Mutating a nanobody against a DinB-like protein

The target, a DinB-like domain-containing protein from the Bacteroidota/Chlorobiota group: MRTIPKADPSEIAPFYHGYLQMITEPDVMQALHSRLSAVLTLWGTLPPAKHDHAYADGKWTVKEVLGHIIDTERVMAYRALAFGRGETQPLPGFNENDYVKNALFQRRTLPDLLAEFEMVRKSSILLFANMSDEKLACQGIASGSPVTVRALASVILGHELHHSRILQERYL

The starting nanobody: EVQLQASGGGLVQAGGSLRLSCAASRSIDSEDQFGWYRQAPGKQRELVASIAIFAGIKYPDSVKGRFAISRDNAENTVYLQMNSLKPEDTAVYYCNTQDQSTGEFWGQGTQVTVSS

Backbone model:
């Protein structure tokens, strides 16, 4: 499996630097793989009473946070696919609150969402693992800001780490 | 629940600039969404700037190029820089934030008056 270093801050808008700061691993590809098991363990062992728990009024439930992680990974992976395949048009942003509202995650079980997370993560890993260095360095415009393909791998990893940290600190 | 306080309004001549501030009562997270709105007498409240990590920064055409939204998470503050002000920018300006699941929280407004 090829290696991908953590993205340099210059490769992505400052808005995303908090996600880069979550990453302590030198190889993002290894971390994406190891985080699959870590997510399945951390989230998959939560007691059923927690599955629809929100730590405060107006906050997402555990299932909704996991759904948001899945949605965001799909969006970032699509951007990586598009820019790596030569897309020259700017790609839009998304409103995560609207996505969660319309997804109806409350109708799904946590194990079902974890199965989807596993499939999405494995797909992301194969996408990045089969890109050349030249494709990983490709830049596109997403949400109005430049980003490299390899920085999107760092966002996927750091975003999941960010939310897993919030789960542990606030939901448990 | 977050409380928002908008400030920085005032009287300014056309062509001038103002910077509005919106202070949040507790730490703002990178995924929090914020907006600036304005309401002129007899008009509906309209969006003039929004900032969100995944949706990006948005402006309506009426202010694009003249207004700039920004945020300082360390100061728990969102800003609206207003340049090249016109008399039609006269309004009460409000900031808001949006909860993940239940709705919007609004600050008290600040009056901006642009004289010709």
């Amino acid at each position: 499996m090829r290696t991908i270093p953590k993205a340099d801050p210059s490769e992505i808008a400052p808005f995303y630097h908090g996600y880069l700061q979550m990453i302590t691993e030198p190889d993002v590809m290894q971390a994406l793989h190891s985080r699959l098991s870590a997510v399945l363990t951390l989230w998959g062992t939560l007691p059923p009473a927690k599955h629809d728990h929100a730590y405060a009024d107006g906050k997402w439930t555990v299932k909704e946070v996991l759904g948001h992680i899945i949605d965001t990974e799909r969006v970032m992976a699509y951007r990586a696919l598009a820019f790596g395949r030569g897309e020259t048009q700017p790609l839009p942003g998304f409103n995560e609150n609207d996505y969660v509202k319309n997804a109806l995650f409350q109708r799904r079980t946590l194990p079902d969402l974890l199965a989807e997370f596993e499939m999405v993560r494995k797909s992301s890993i194969l996408l990045f693992a089969n890109m050349s260095d030249e494709k990983l360095a490709c830049q596109g415009i997403a949400s109005g800001s430049p980003v490299t393909v390899r920085a999107l791998a760092s966002v996927i990893l750091g975003h999941e780490l960010h939310h897993s940290r919030i789960l542990q600190e606030r939901y448990l | 629940e977050v409380q928002l306080q908008a400030s920085g309004g005032g009287l300014v001549q056309a062509g001038g600039s103002l910077r509005l501030s919106c202070a949040a009562s507790r730490s703002i997270d990178s995924e929090d969404q914020f907006g600036w709105y304005r309401q002129a007498p007899g008009k509906q409240r309209e969006l003039v700037a929004s900032i969100a990590i995944f949706a990006g920064i948005k402006y309506p055409d009426s202010v694009k190029g003249r207004f700039a939204i920004s945020r300082d998470n360390a100061e728990n503050t969102v800003y609206l820089q207003m340049n090249s002000l016109k008399p039609e920018d006269t309004a009460v300006y409000y900031c808001n934030t949006q909860d993940q699941s239940t709705g919007e929280f609004w600050g008290q407004g600040t009056q901006v008056t642009v004289s010709s």

The target site combines helical residues, including F15, Y16, Y19, E96 and the histidines H68, H159, H162 and H163, with loops at D57 to W60, G93 to N95 and S143. Numbering is sequential along each chain and follows no antibody scheme. All structures and binding outcomes here are computed, and none has been checked by experiment. Each mutant is compared with the current lead, initially the starting nanobody.

Q: What does I53S, in CDR2, do?

A: It sharply reduces predicted binding. Isoleucine lies against target F15, Y16 and Y19, and its backbone hydrogen-bonds to Y16. Serine keeps only F15 and adds a hydrogen bond to target E96, apparently poor compensation for leaving an aromatic surface uncovered.

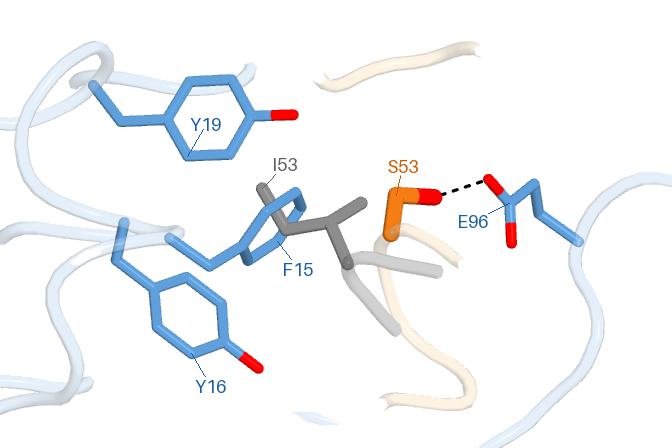
I53S with target F15, Y16, Y19 and E96, showing the old side chain in gray, the new one in orange and target residues in blue. In every panel, a dashed line is a polar contact in that particular model; the text counts only contacts that most of the models share.

Q: How does S101G, in CDR3, fare?

A: Predicted binding is improved, and this mutant becomes the current lead. Serine hydrogen-bonds to the backbone of target G58, whereas glycine's backbone bonds to target N97. Its neighbors adjust, with binder Q100 now pairing backbone to backbone with target W60, and binder T102 with target G58. Glycine's flexibility may let the two loops align more comfortably.

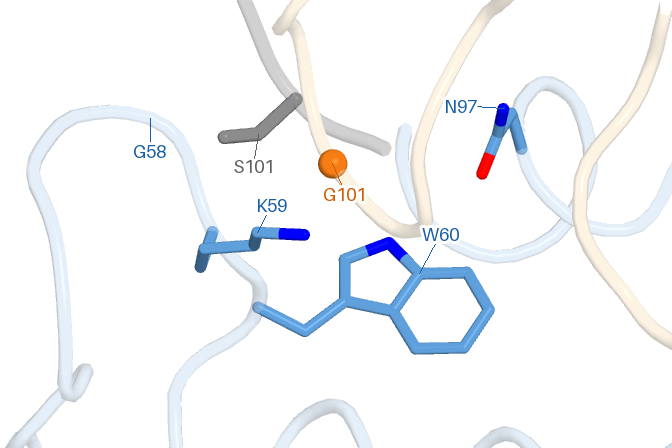
S101G with target G58, K59, W60 and N97.

Q: What about A55S in CDR2?

A: Predicted binding is essentially unchanged, so alanine stays. Both residues share a backbone hydrogen bond with target F94. The serine hydroxyl adds a bond to that same backbone, perhaps worth little more than the bonds it gives up with water.

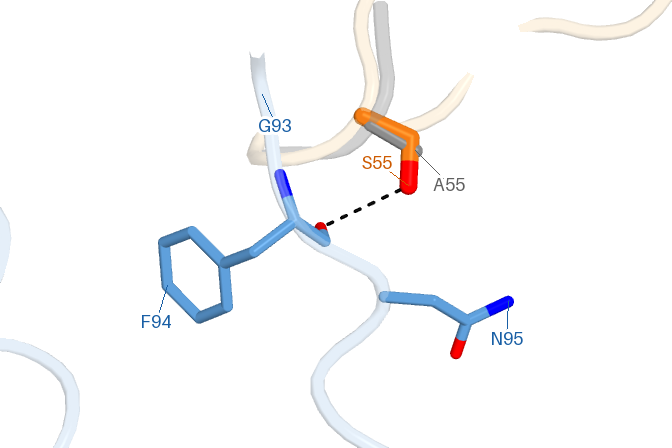
A55S beside target G93, F94 and N95.

Q: What happens when Q98R adds a positive charge to CDR3?

A: Predicted binding stays about level, and the mutation is not kept. Either side chain only grazes target N97, so the charge seems to have little to act on. Binder G101 loses its bond to target N97 without evident cost.

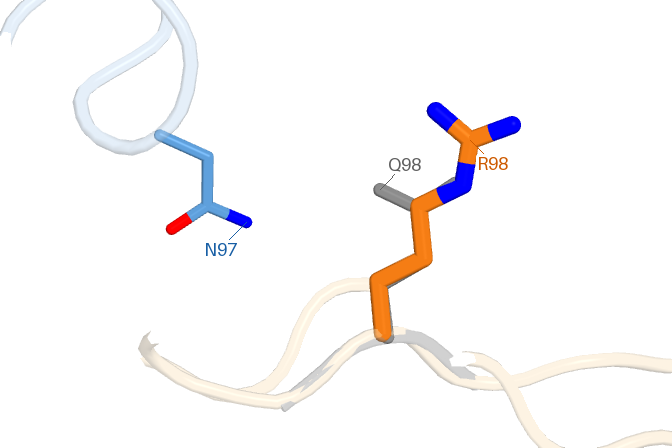
Q98R near target N97.

Q: How do I53V and G56E, both in CDR2, work together?

A: The pair reduces predicted binding and is dropped. The shorter valine holds target F15 and Y16 but no longer reaches Y19, and binder F54 loses contact with target H159. Glutamate 56 gains packing and a backbone hydrogen bond with target S143. Thinner aromatic packing could explain the result, but neither mutation is tested alone.

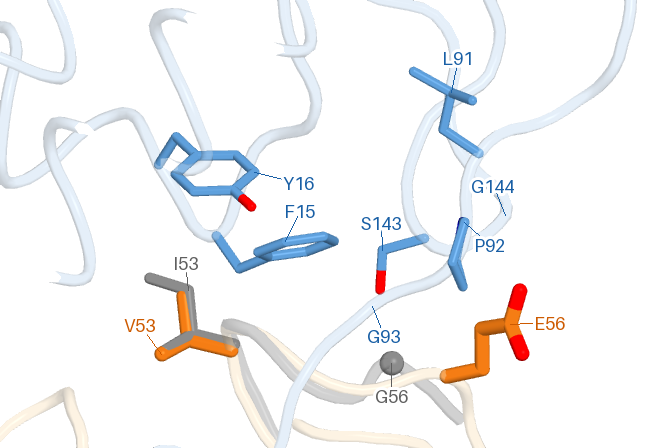
I53V and G56E with target residues including F15, Y16 and S143.

Q: What comes of combining S30I in CDR1 with G103Y in CDR3?

A: Predicted binding improves, and both mutations join the current lead. The original small residues scarcely reach the target. Isoleucine now rests against target G18, Y19 and H162, while tyrosine covers target D57 and G58 and hydrogen-bonds to D57. The added surface plausibly outweighs a lost bond between binder D99 and target N97, though each mutation's share is unknown.

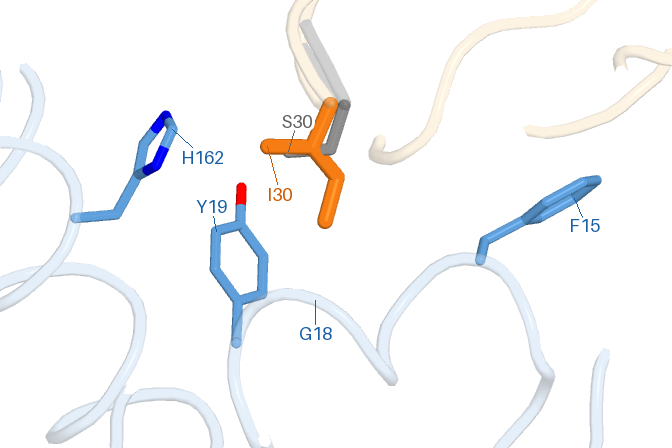
S30I with target F15, G18, Y19 and H162.

Q: What is the effect of F54G in CDR2?

A: Predicted binding is greatly reduced. Phenylalanine fills a pocket lined by target Y16, Y19, H68, T72, M76, F94, E96 and H159. Glycine preserves the backbone bonds to target F94 and S143 but gives up all that packing, which suggests that the ring itself is an anchor.

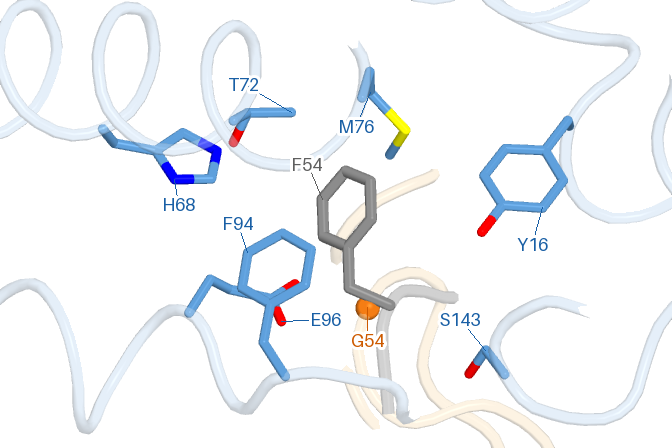
F54G among target Y16, H68, T72, M76, F94, E96 and S143.

Q: How does CDR1 respond to I30L with Q33V?

A: This mutant shows reduced predicted binding and is set aside. Leucine meets the same target residues as isoleucine, namely G18, Y19 and H162. Valine cannot make glutamine's hydrogen bonds to target N95 and E96. Their loss is the visible difference, although an effect of leucine's shape cannot be excluded.

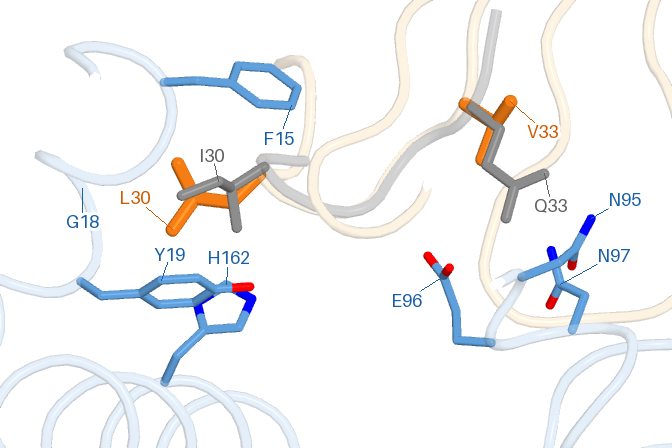
I30L and Q33V with target residues including G18, Y19, N95, E96 and H162.

Q: What if E31K in CDR1 accompanies G101S in CDR3?

A: Predicted binding falls steeply, and no reliable model of the complex emerges. In the current lead, E31 hydrogen-bonds to target Y19, H68, H159 and H163, despite the nearby negative charge of target E96. Lysine is longer and cannot accept hydrogen bonds as a carboxylate does, so it may disrupt this network. G101S also undoes an earlier gain, so the loss cannot be assigned to lysine alone.

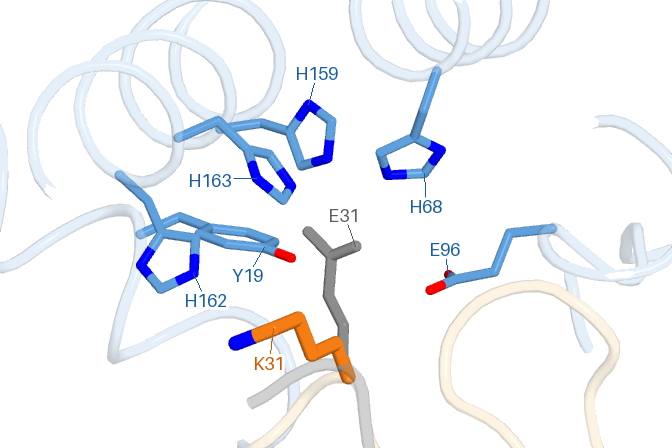
E31K with target Y19, H68, E96, H159, H162 and H163.

Q: What follows from shortening a CDR3 side chain with Q100N?

A: There is no appreciable change in predicted binding, and glutamine remains. Asparagine retains the packing and backbone pairing with target W60 and adds a backbone bond to target K59. Either amide appears to serve, perhaps because the hydrogen bonding here runs through the main chain.

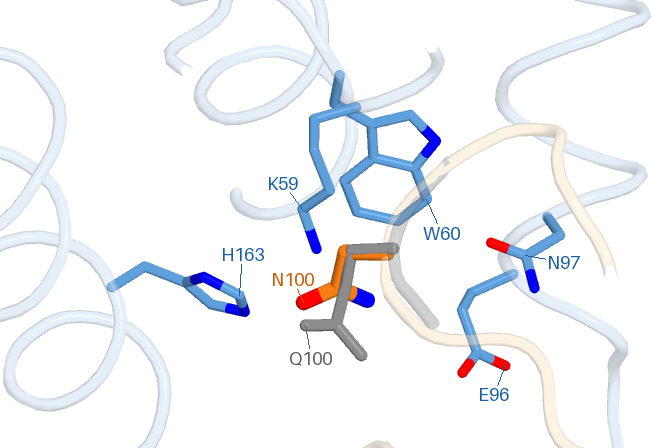
Q100N with target K59, W60, E96, N97 and H163.

Q: How does F54I, in CDR2, compare with the current lead?

A: It brings a large reduction in predicted binding. The mutant cannot be placed on the target with confidence, so its contacts are unknown. Taken with F54G, this suggests that the pocket needs more than hydrophobicity, and that a smaller, branched side chain cannot replace the broad, flat ring.

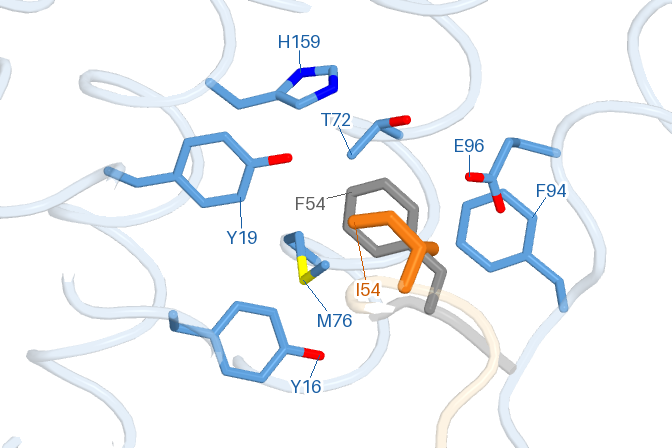
F54I among target Y16, Y19, T72, M76, F94, E96 and H159.

Q: What does T102R do in CDR3?

A: It improves predicted binding and is carried into the current lead. Arginine keeps the backbone pairing with target G58 while giving up threonine's side-chain bond to it. Elsewhere, binder Q33 gains a hydrogen bond to target N97. The arginine forms no salt bridge, and its own contacts do not explain the gain.

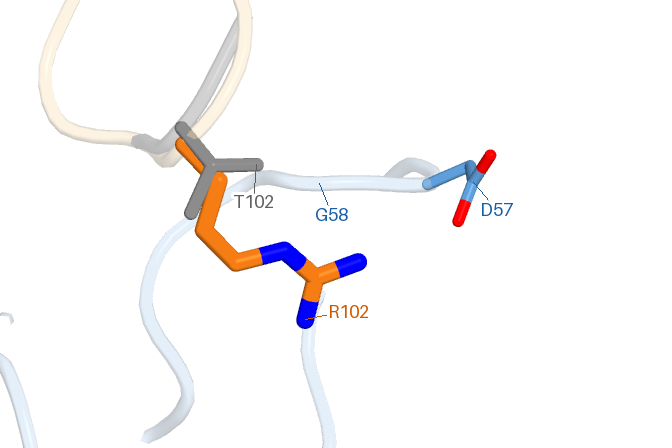
T102R beside target D57 and G58.

Q: And R102P at the same position?

A: Predicted binding is reduced, so arginine stays. Proline touches target G58, but the backbone hydrogen bond disappears, consistent with its lack of an amide hydrogen. Binder Y103 also loses its bond to target D57, and binder R26 ends up near the like-charged target K59. Each of these changes may contribute.

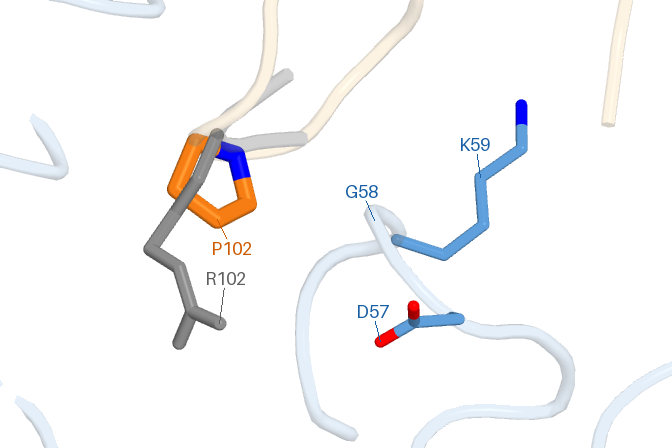
R102P beside target D57, G58 and K59.

Q: Where does I53M, in CDR2, leave the design?

A: With reduced predicted binding, so isoleucine is retained. Methionine still reaches target F15, Y16 and Y19, but the backbone bond to Y16 is gone. Binder Q33 and F54 also lose their contacts with target N97 and H159, respectively. As with serine and valine, the likely lesson is that isoleucine's size and shape fit this patch better.

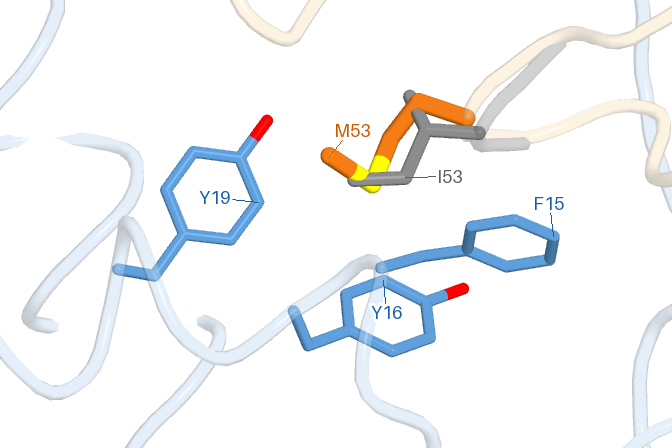
I53M with target F15, Y16 and Y19.

Q: What results from E31Y in CDR1 together with A52M in CDR2?

A: Predicted binding is much reduced, with no dependable placement on the target. Tyrosine replaces the carboxylate facing the target histidines with a bulky ring, while methionine enlarges a residue that only brushes target F15. Lost hydrogen bonds or crowding could be responsible, and the two mutations cannot be separated.

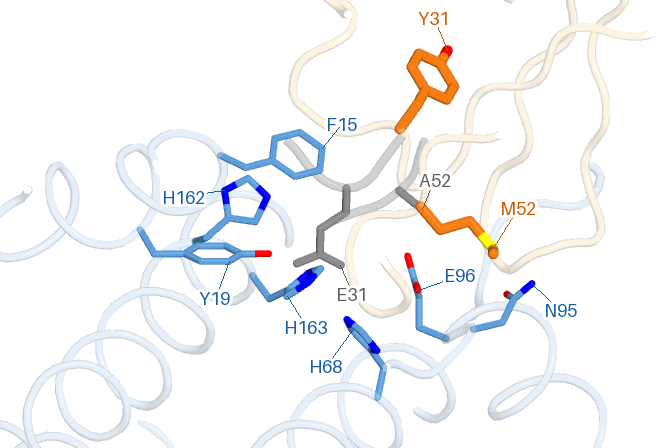
E31Y and A52M laid onto the earlier design's pose, with target residues including F15, Y19, H68, E96 and H163.

The best design carries S30I, S101G, T102R and G103Y. Its predicted binding is greatly improved over the start, and its interface is modelled with confidence.

Its sequence: EVQLQASGGGLVQAGGSLRLSCAASRSIDIEDQFGWYRQAPGKQRELVASIAIFAGIKYPDSVKGRFAISRDNAENTVYLQMNSLKPEDTAVYYCNTQDQGRYEFWGQGTQVTVSS

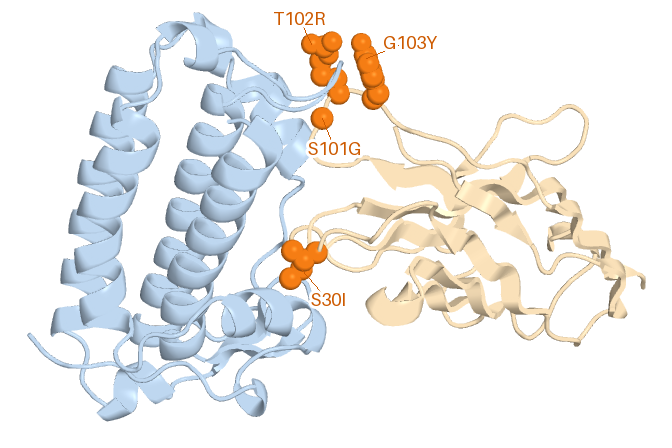
The final complex, with the target in pale blue, the binder in pale orange and side chains that differ from the start as orange spheres.

Q: What does this target want from a binder?

A: The predictions favor a closely fitted hydrophobic core in CDR2, with the aromatic ring of binder F54 in the pocket and binder I53 against target F15, Y16 and Y19. In CDR1 they favor keeping the E31 carboxylate facing target Y19 and the histidines, and the Q33 amide facing target N95 to N97, although both positions are probed only in double mutants.

Around that core, the models prefer a hydrophobic residue at binder position 30 together with tyrosine at 103. They also favor a CDR3 whose backbone pairs with target G58 and W60, with glycine at 101 and, for unclear reasons, arginine at 102. An extra hydrogen bond at binder position 55 or 100 brings no evident benefit. The predictions argue against shrinking F54, reshaping I53, removing the polar groups of E31 or Q33, and placing proline at 102.